Designing a minibinder for very short patch repair endonuclease

The target is very short patch repair endonuclease from Veillonellaceae, or possibly one domain of it.

Target sequence: MARIRSKDTKSEIWLRKKLFAKGYRYRKNVKNVKGHPDAWFSRYNIALFIHGCFWHRHKGGRYAYMPKSRIEFWTDKFQKNVERDQTVRNELEAARIKMLIIWECMIKQMMRQEQYSDEVLNQIEDFL

Starting binder: MSEKQQSLIALFFFLQMVMNSYQVSPKGKKSFEELKKLYNEYKKKGGAKEEELISLLRKALDFLEKLIKSNPNIKMDEEVQEFAEFIKDILSQ

Backbone model:
């Protein structure tokens, strides 16, 4: 699977509701925009992509550790995802569409920390 | 593959993820492209010396620390902070 997506998660719904409450309007799951964005803000020519969490903390510790036996598998998988995202970005930019990528772990932190949420939302609004 | 080599790969992937999700200044974007050129050159050399590996890890970590310092939302990102600490630990071994 080229991108982790599926049904609306609690995090995805929260972010979209937050943006909708701020007055931003979008269409979900449009197929006529390259890369099949999770939200299409046609008024601003911005395609939003929400990716599933990638990096997780090591359970029982305060910092993440990537086991040696898994790193080659993960780097190959994520390199392919990064390359695909770059291809989609190039095509969207050729159509003068901006690509915004938000990770689900970022959204989860936004839901827990108002100050972080404000900073990320300010960044998104500057993009819009 | 050594732990430092694996950490380098993970760091560059993580940096790309950060650069894709946060707005970074044109200067920061240019610096990242230059860093990626060094990484690609390192990969093409094969059997690279340990000194070059450590140097590249430090340059990539320095880049991440500059992003943290100049970008409040990146600084607040808990995964960014934890990953930076992880790389520092790897370099201290």
């Amino acid at each position: 699977m080229a991108r982790i997506r599926s049904k609306d998660t609690k995090s995805e719904i929260w972010l979209r509701k937050k943006l909708f409450a701020k007055g931003y309007r979008y269409r979900k799951n449009v197929k006529n925009v390259k890369g099949h964005p999770d939200a299409w803000f046609s008024r601003y020519n911005i395609a939003l992509f929400i990716h599933g969490c990638f990096w997780h903390r090591h359970k029982g510790g305060r910092y993440a550790y990537m086991p040696k036996s898994r790193i080659e598998f993960w780097t190959d998988k994520f390199q392919k995802n990064v390359e695909r995202d770059q291809t989609v970005r190039n095509e969207l930019e050729a159509a003068r569409i901006k690509m915004l990528i938000i990770w689900e772990c970022m959204i989860k932190q936004m839901m827990r920390q108002e100050q972080y949420s404000d900073e990320v939302l300010n960044q998104i609004e500057d993009f819009l | 593959m050594s732990e430092k080599q694996q950490s380098l790969i993970a760091l560059f992937f993580f940096l790309q993820m950060v650069m894709n999700s946060y707005q970074v200044s044109p200067k920061g974007k240019k610096s990242f492209e230059e860093l990626k050129k060094l990484y690609n050159e390192y990969k093409k050399k094969g059997g690279a010396k340990e000194e070059e590996l450590i140097s590249l890890l430090r340059k990539a970590l320095d880049f991440l620390e500059k992003l943290i310092k100049s970008n409040p939302n990146i600084k607040m990102d808990e995964e960014v902070q934890e990953f930076a600490e992880f790389i520092k630990d790897i370099l201290s071994q």

All structures and binding effects here are computed, and only experiments could confirm them.

1. Q: The starting binder is the first baseline, and its Phe13, in helix 1, rests against target Phe78 and Val82. Does the swap Phe13Leu bring stronger predicted binding? A: No, it weakens greatly, and no reliable complex emerges. Leucine is greasy but smaller, and this baseline may depend on the ring's broader contact.

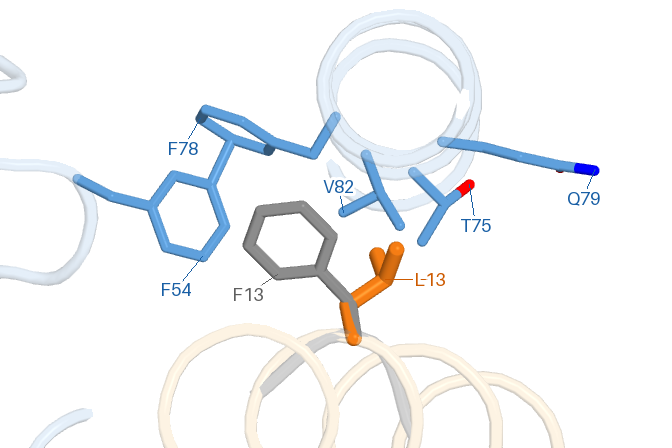
Phe13Leu overlaid on the baseline's pose near target Phe78 and Val82, with the old side chain gray, the new one orange and target residues blue. The close-ups each come from a single predicted structure, whose polar contacts are dashed; a bond that most other predictions lack is treated as absent in the text.

2. Q: Binder Val24 lies in a loop with no lasting target contact. How is predicted binding affected by Val24Gln? A: Very negatively, leaving no dependable binding position. The contacts do not explain this.

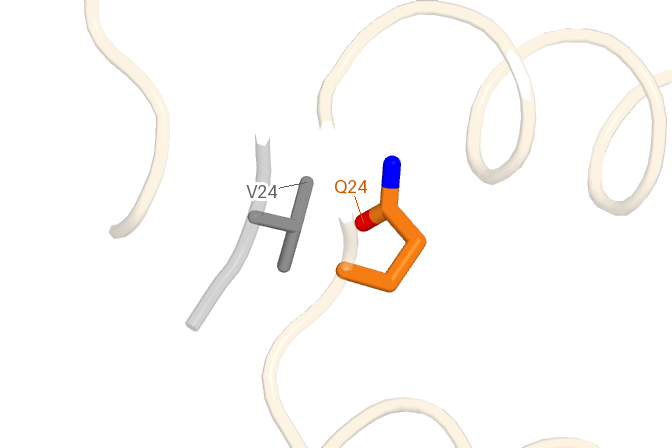
Val24Gln, with no target residue near enough to draw.

3. Q: In binder helix 1, Ala10 grazes target Thr75, while Ser21 hydrogen-bonds to target Ile101, Trp103 and Gln123 and touches Met106. If the baseline acquired Ala10Ile and Ser21Ala, which way would predicted binding move? A: Sharply downward, with no credible complex. Isoleucine may crowd the interface, and alanine lacks serine's hydroxyl, but their effects cannot be separated.

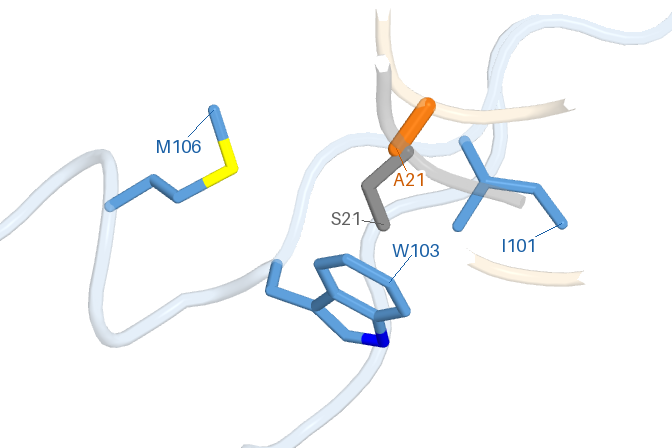
Ser21Ala beside target Ile101, Trp103 and Met106.

4. Q: Binder Glu3 touches target Lys68, Phe13 meets target Phe78 and Val82, and Glu82 in helix 5 forms a salt bridge with target Arg57. Do Glu3Asp, Phe13Met and Glu82Trp damage the modelled interface? A: Yes, binding likely suffers. Asp3 hardly reaches target Lys68, Met13 keeps only target Phe78, and Trp82 trades the salt bridge for target Tyr63 and Ala64. Any of these losses could contribute.

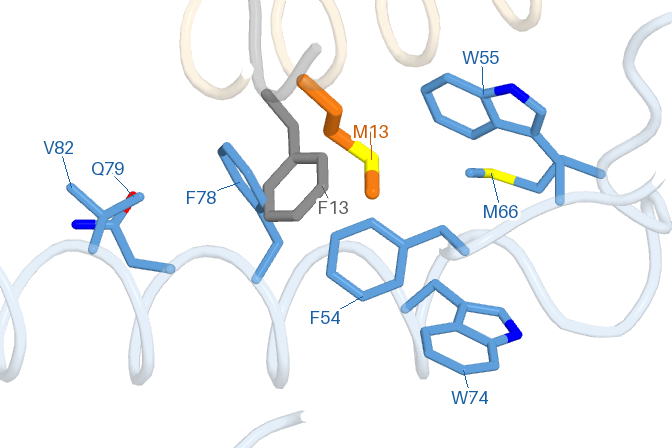
Phe13Met near target Phe78, Gln79 and Val82.

5. Q: Binder Phe14 has no persistent target contact, and Phe86 in helix 5 leans on target Tyr63. Do Phe14Gln and Phe86Glu strengthen predicted binding? A: No, it falls steeply, and the binder finds no convincing placement. Both swaps replace rings with polar groups, which could disturb the fold or the interface.

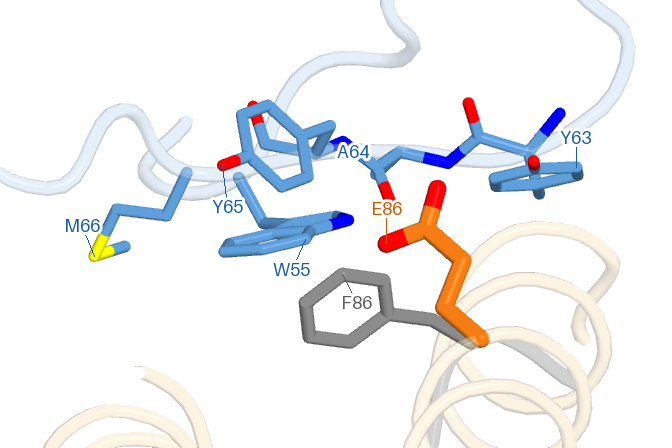
Phe86Glu overlaid on the baseline's pose near target Tyr63, Tyr65 and Met66.

6. Q: Binder Ile9 sits against target Thr75, and Glu82 pairs with target Arg57. How do Ile9Gln and Glu82Asn affect computed binding? A: Very badly, with no trustworthy complex. A hydrophobic side chain and a complementary charge disappear together, so either could be responsible.

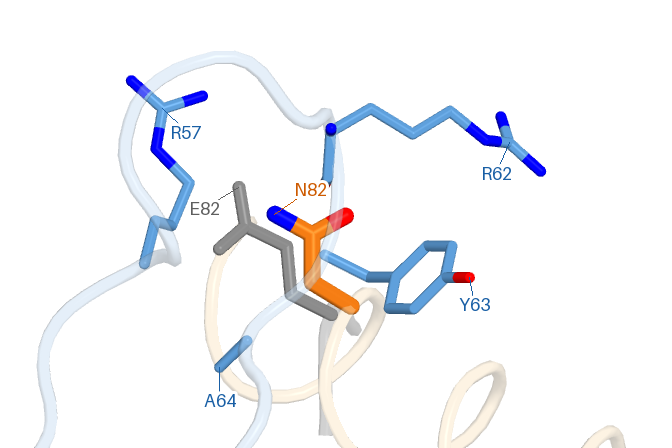
Glu82Asn overlaid on the baseline's pose near target Arg57 and Tyr63.

7. Q: Binder Lys29 and Asn40 make no regular target contact, while Asn73 in helix 4 touches target Glu119 and hydrogen-bonds to Gln123. With Lys29Asn, Asn40Lys and Asn73Val, where would predicted binding go? A: Upward, and this design becomes the baseline. Val73 nestles against target Tyr116, Glu119 and Val120, although binder Ser21 and Gln23 lose hydrogen bonds. The other swapped residues stay off the interface, so valine's hydrophobic fit is a plausible but unisolated cause.

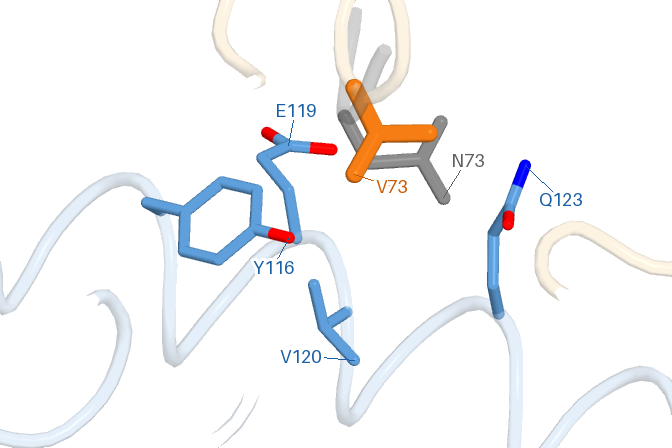
Asn73Val among target Tyr116, Glu119, Val120 and Gln123.

8. Q: Binder Glu3 touches target Lys68, and Phe13 meets target Phe78, Gln79 and Val82. Binder Glu78 in helix 5 forms a salt bridge with target Arg112 and hydrogen bonds with Gln109 and Gln113. Do Glu3Tyr, Phe13Tyr and Glu78Tyr harm the interface? A: No, predicted binding holds, and the baseline stays. Tyr13 keeps the same partners, and Tyr3 adds target Ile71 and a hydrogen bond to the target's Met66 backbone. These gains may offset Tyr78 losing touch with the target.

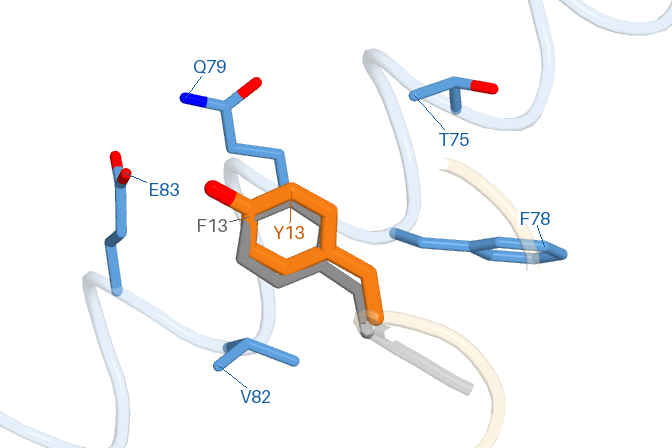
Phe13Tyr beside target Phe78, Gln79 and Val82.

9. Q: Binder Asp77, in the loop before helix 5, brushes target Met106, Gln109 and Tyr116. Does Asp77Ser bring stronger predicted binding? A: Yes, and the swap is carried forward. Ser77 only skims target Gln109 and Tyr116, while binder Gln6 gains a hydrogen bond to target Thr75 and binder Tyr22 loses one to target Tyr116. A small neutral residue may suit this loop, though the contacts offer no clear explanation.

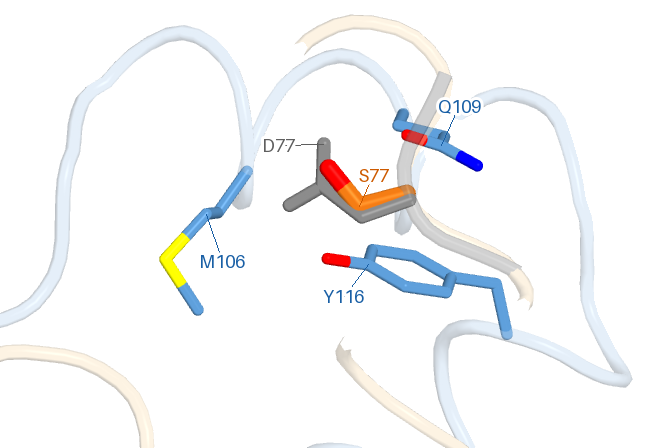
Asp77Ser near target Met106, Gln109 and Tyr116.

10. Q: Binder Phe13 touches target Phe78, Gln79 and Val82, and Phe14 now meets target Phe54 and Phe78. How do Phe13Leu and Phe14Gln affect modelled binding? A: Very negatively. The binder shifts, Leu13 retains only target Phe78, and Gln14 hydrogen-bonds to target Trp55. That bond probably cannot replace the lost aromatic packing.

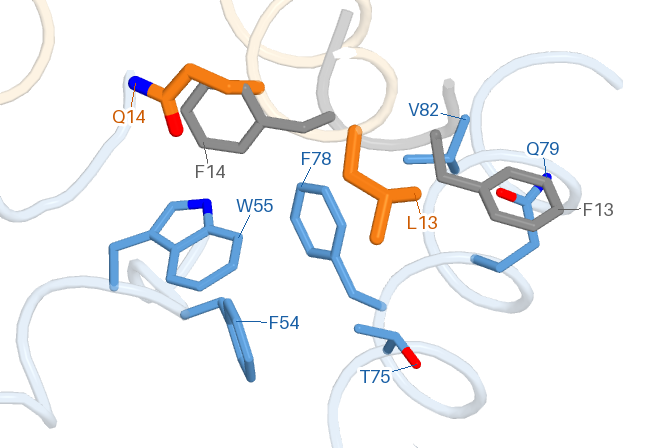
Phe13Leu and Phe14Gln near target Phe54, Trp55 and Phe78.

11. Q: Suppose the baseline acquires only Phe14Gln, replacing the ring against target Phe54 and Phe78. Which way would predicted binding move? A: Far downward, with no reliable complex. A polar amide seems ill suited to this aromatic patch, and this swap could suffice to explain designs 5 and 10.

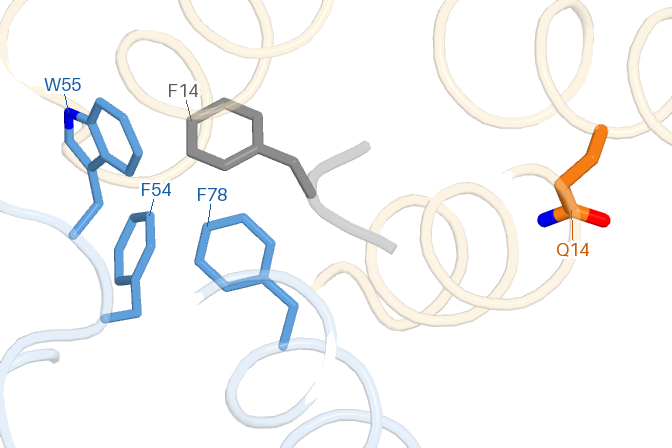
Phe14Gln overlaid on the baseline's pose near target Phe54, Trp55 and Phe78.

12. Q: Binder Met1 hydrogen-bonds through its backbone to target Lys68, and Asp89 in helix 5 has no stable partner on the target. Do Met1Phe and Asp89Arg damage the interface? A: No, binding likely holds, and the baseline stands. Phe1 keeps the bond, which needs no particular side chain, and Arg89 reaches target Ala64. Both positions appear peripheral.

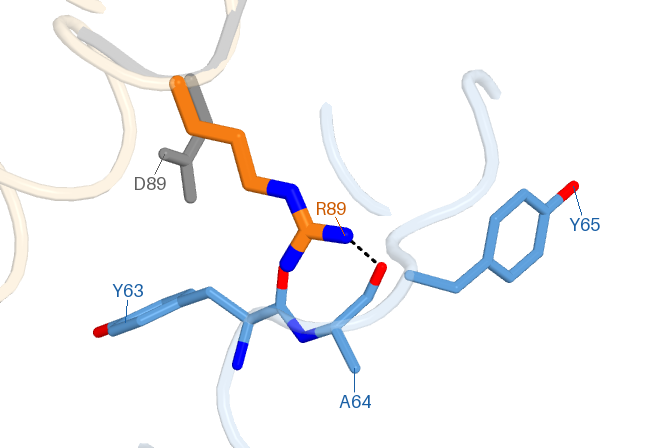
Asp89Arg near target Tyr63, Ala64 and Tyr65.

13. Q: Binder Phe13 still lies against target Phe78, Gln79 and Val82. Does Phe13Leu alone strengthen predicted binding on this baseline? A: No, it roughly matches the baseline and is not kept. Leu13 holds those contacts and adds target Thr75. The same swap is very costly in design 1, so the swaps adopted since may make the interface more tolerant.

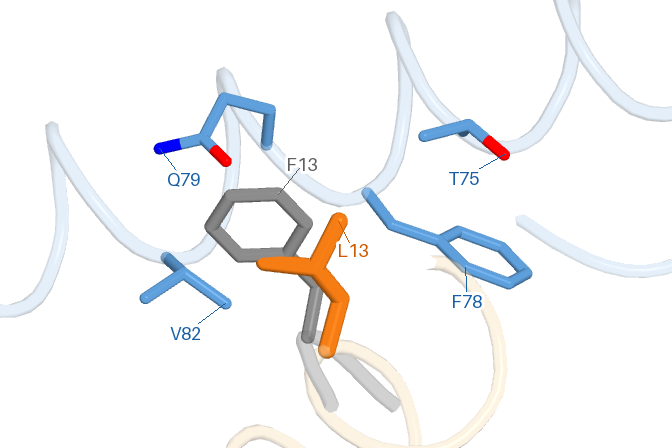
Phe13Leu beside target Thr75, Phe78, Gln79 and Val82.

14. Q: At the end of binder helix 1, Ser21 hydrogen-bonds to target Trp103, while Tyr22 touches target Met106 and bonds through its backbone to Gln123. How do Ser21Ala and Tyr22Asn affect predicted binding? A: Positively, giving a new baseline. Ala21 rests on target Trp103, as binder Phe14 and Val18 now do, and Asn22 hydrogen-bonds to target Gln123. Nonpolar cover for the tryptophan may help, though the swaps share the credit. Alanine's acceptability here points toward Ala10Ile in design 3, but the baseline differs.

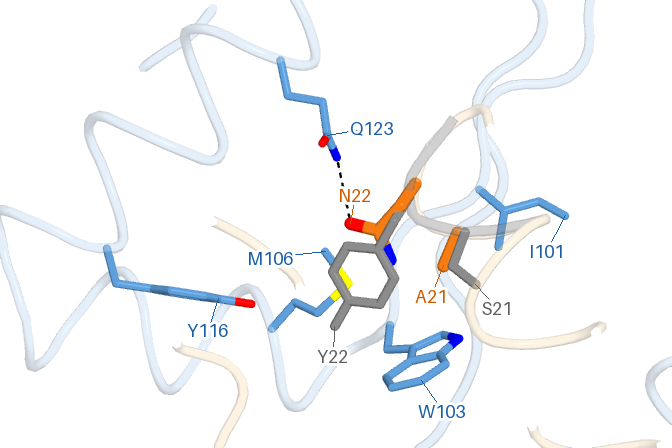
Ser21Ala and Tyr22Asn near target Trp103, Met106 and Gln123.

15. Q: Binder Phe83 in helix 5 contacts target Trp55, Met66 and Phe78. If it became valine, as Phe83Val, where would computed binding go? A: Steeply downward, without a dependable complex. Valine is probably too short to span this hydrophobic cluster.

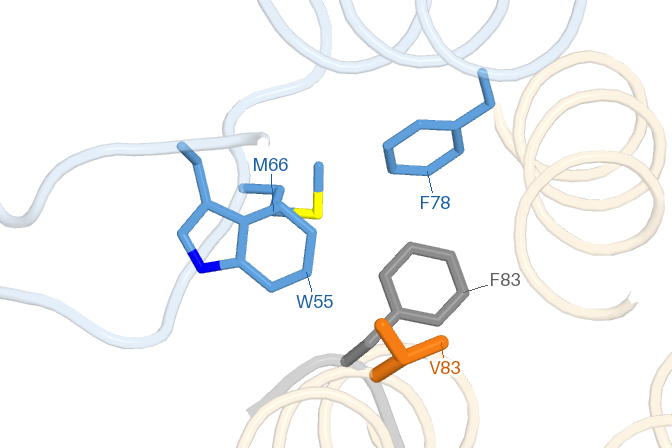
Phe83Val overlaid on the baseline's pose near target Trp55, Met66 and Phe78.

16. Q: Binder Val73 touches target Tyr116, Glu119, Val120 and Gln123, while Glu82 pairs with target Arg57 and touches Tyr63. Do Val73His and Glu82Phe hurt the interface? A: Yes, predicted binding suffers severely, and no convincing arrangement remains. Histidine may be too bulky for valine's niche, and phenylalanine cannot form the salt bridge. Neither effect is isolated.

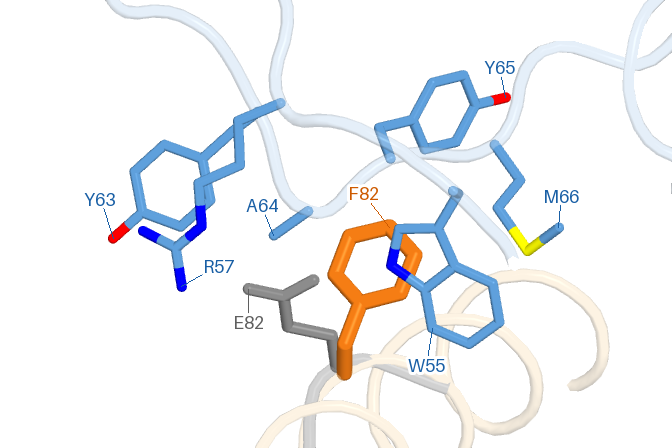
Glu82Phe overlaid on the baseline's pose near target Arg57 and Tyr63.

17. Q: Binder Ala10 now fits against target Ile71, Thr75 and Phe78. Does Ala10Ser bring stronger predicted binding? A: No, it stays level, and alanine remains. Ser10 loses target Phe78 but keeps the others, suggesting that small size matters more here than polarity.

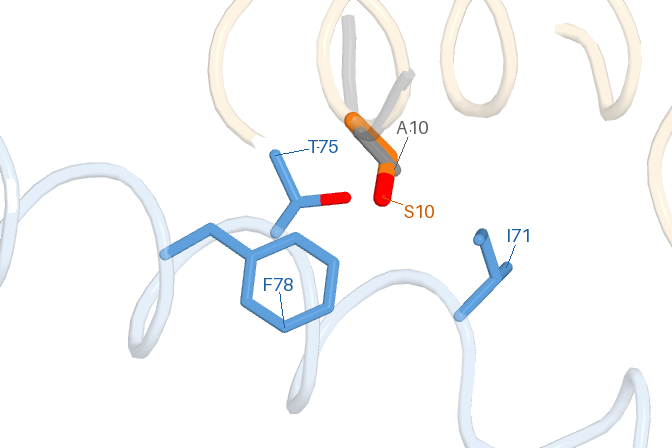
Ala10Ser beside target Ile71, Thr75 and Phe78.

18. Q: Binder Asp89 makes only glancing contact with target Tyr65. How is modelled binding affected by Asp89Glu? A: It isn't, really, and the baseline is unchanged. Glu89 has no lasting target contact, as fits a position at the rim.

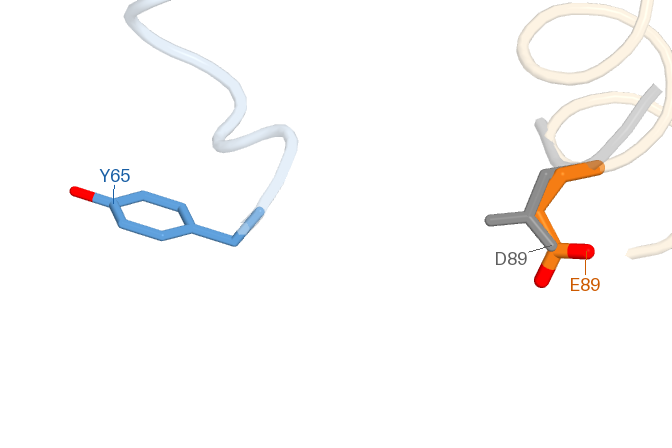
Asp89Glu near target Tyr65.

19. Q: Binder Glu3 touches target Lys68, Glu78 engages target Gln109, Arg112 and Gln113, and Glu82 meets target Arg57 and Tyr63. With Glu3Asp, Glu78Arg and Glu82Asp, which way would predicted binding move? A: Downward, so the swaps are dropped. Asp3 still touches target Lys68, and Asp82 keeps the salt bridge while adding a hydrogen bond to the target's Ala64 backbone. Arg78 loses its partners and lands near target Arg57, making charge repulsion the likeliest, though unisolated, cause.

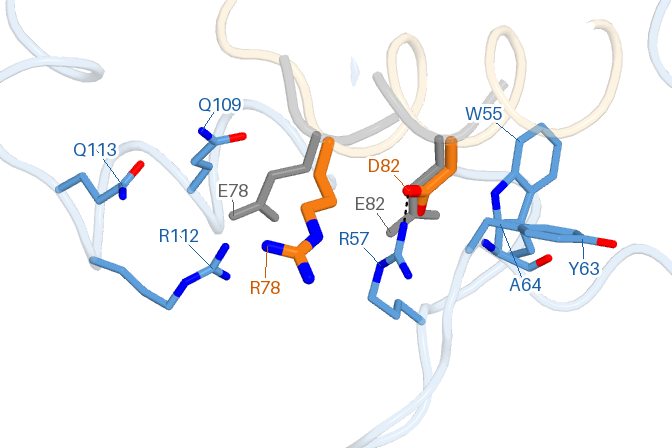
Glu78Arg and Glu82Asp near target Arg57, Ala64 and Arg112.

The best overall is design 14, which carries Ser21Ala, Tyr22Asn, Lys29Asn, Asn40Lys, Asn73Val and Asp77Ser. Its interface is modelled with confidence, and its predicted binding far exceeds the starting binder's.

Final binder: MSEKQQSLIALFFFLQMVMNANQVSPKGNKSFEELKKLYKEYKKKGGAKEEELISLLRKALDFLEKLIKSNPVIKMSEEVQEFAEFIKDILSQ

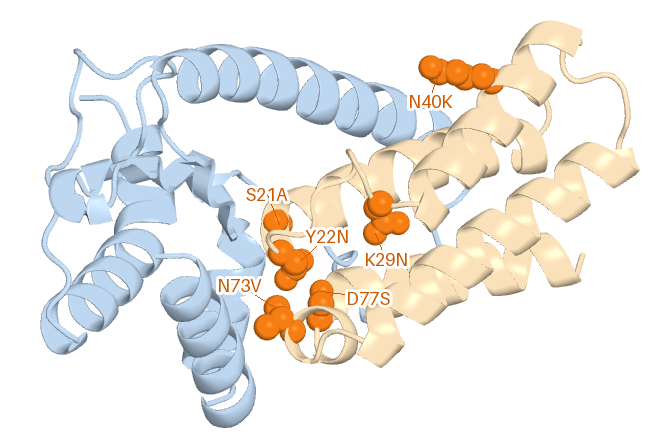
The final complex, with the target pale blue, the binder pale orange and side chains that differ from the start as orange spheres.

The predictions favor a hydrophobic center, with binder Phe14 and Phe83 against the target's aromatic patch around Trp55 and Phe78. Binder position 13 suits phenylalanine, with tyrosine or leucine tolerated in some backgrounds, and position 10 appears to suit a small residue. From swaps made in groups, they also favor binder Ala21 on target Trp103, Asn22 beside target Gln123, and Val73 against target Tyr116 and Val120. Serine is preferred to aspartate at binder position 77.

Around that center, the predictions lean toward acidic binder residues at 82 and 78, facing target Arg57 and Arg112, while binder positions 1 and 89 look permissive. The clearest swaps to avoid are Phe14Gln, Phe83Val and, for reasons the contacts leave open, Val24Gln. With less certainty, the predictions also discourage bulk at binder positions 10 and 73, loss of the acid at 82, and a positive charge at 78.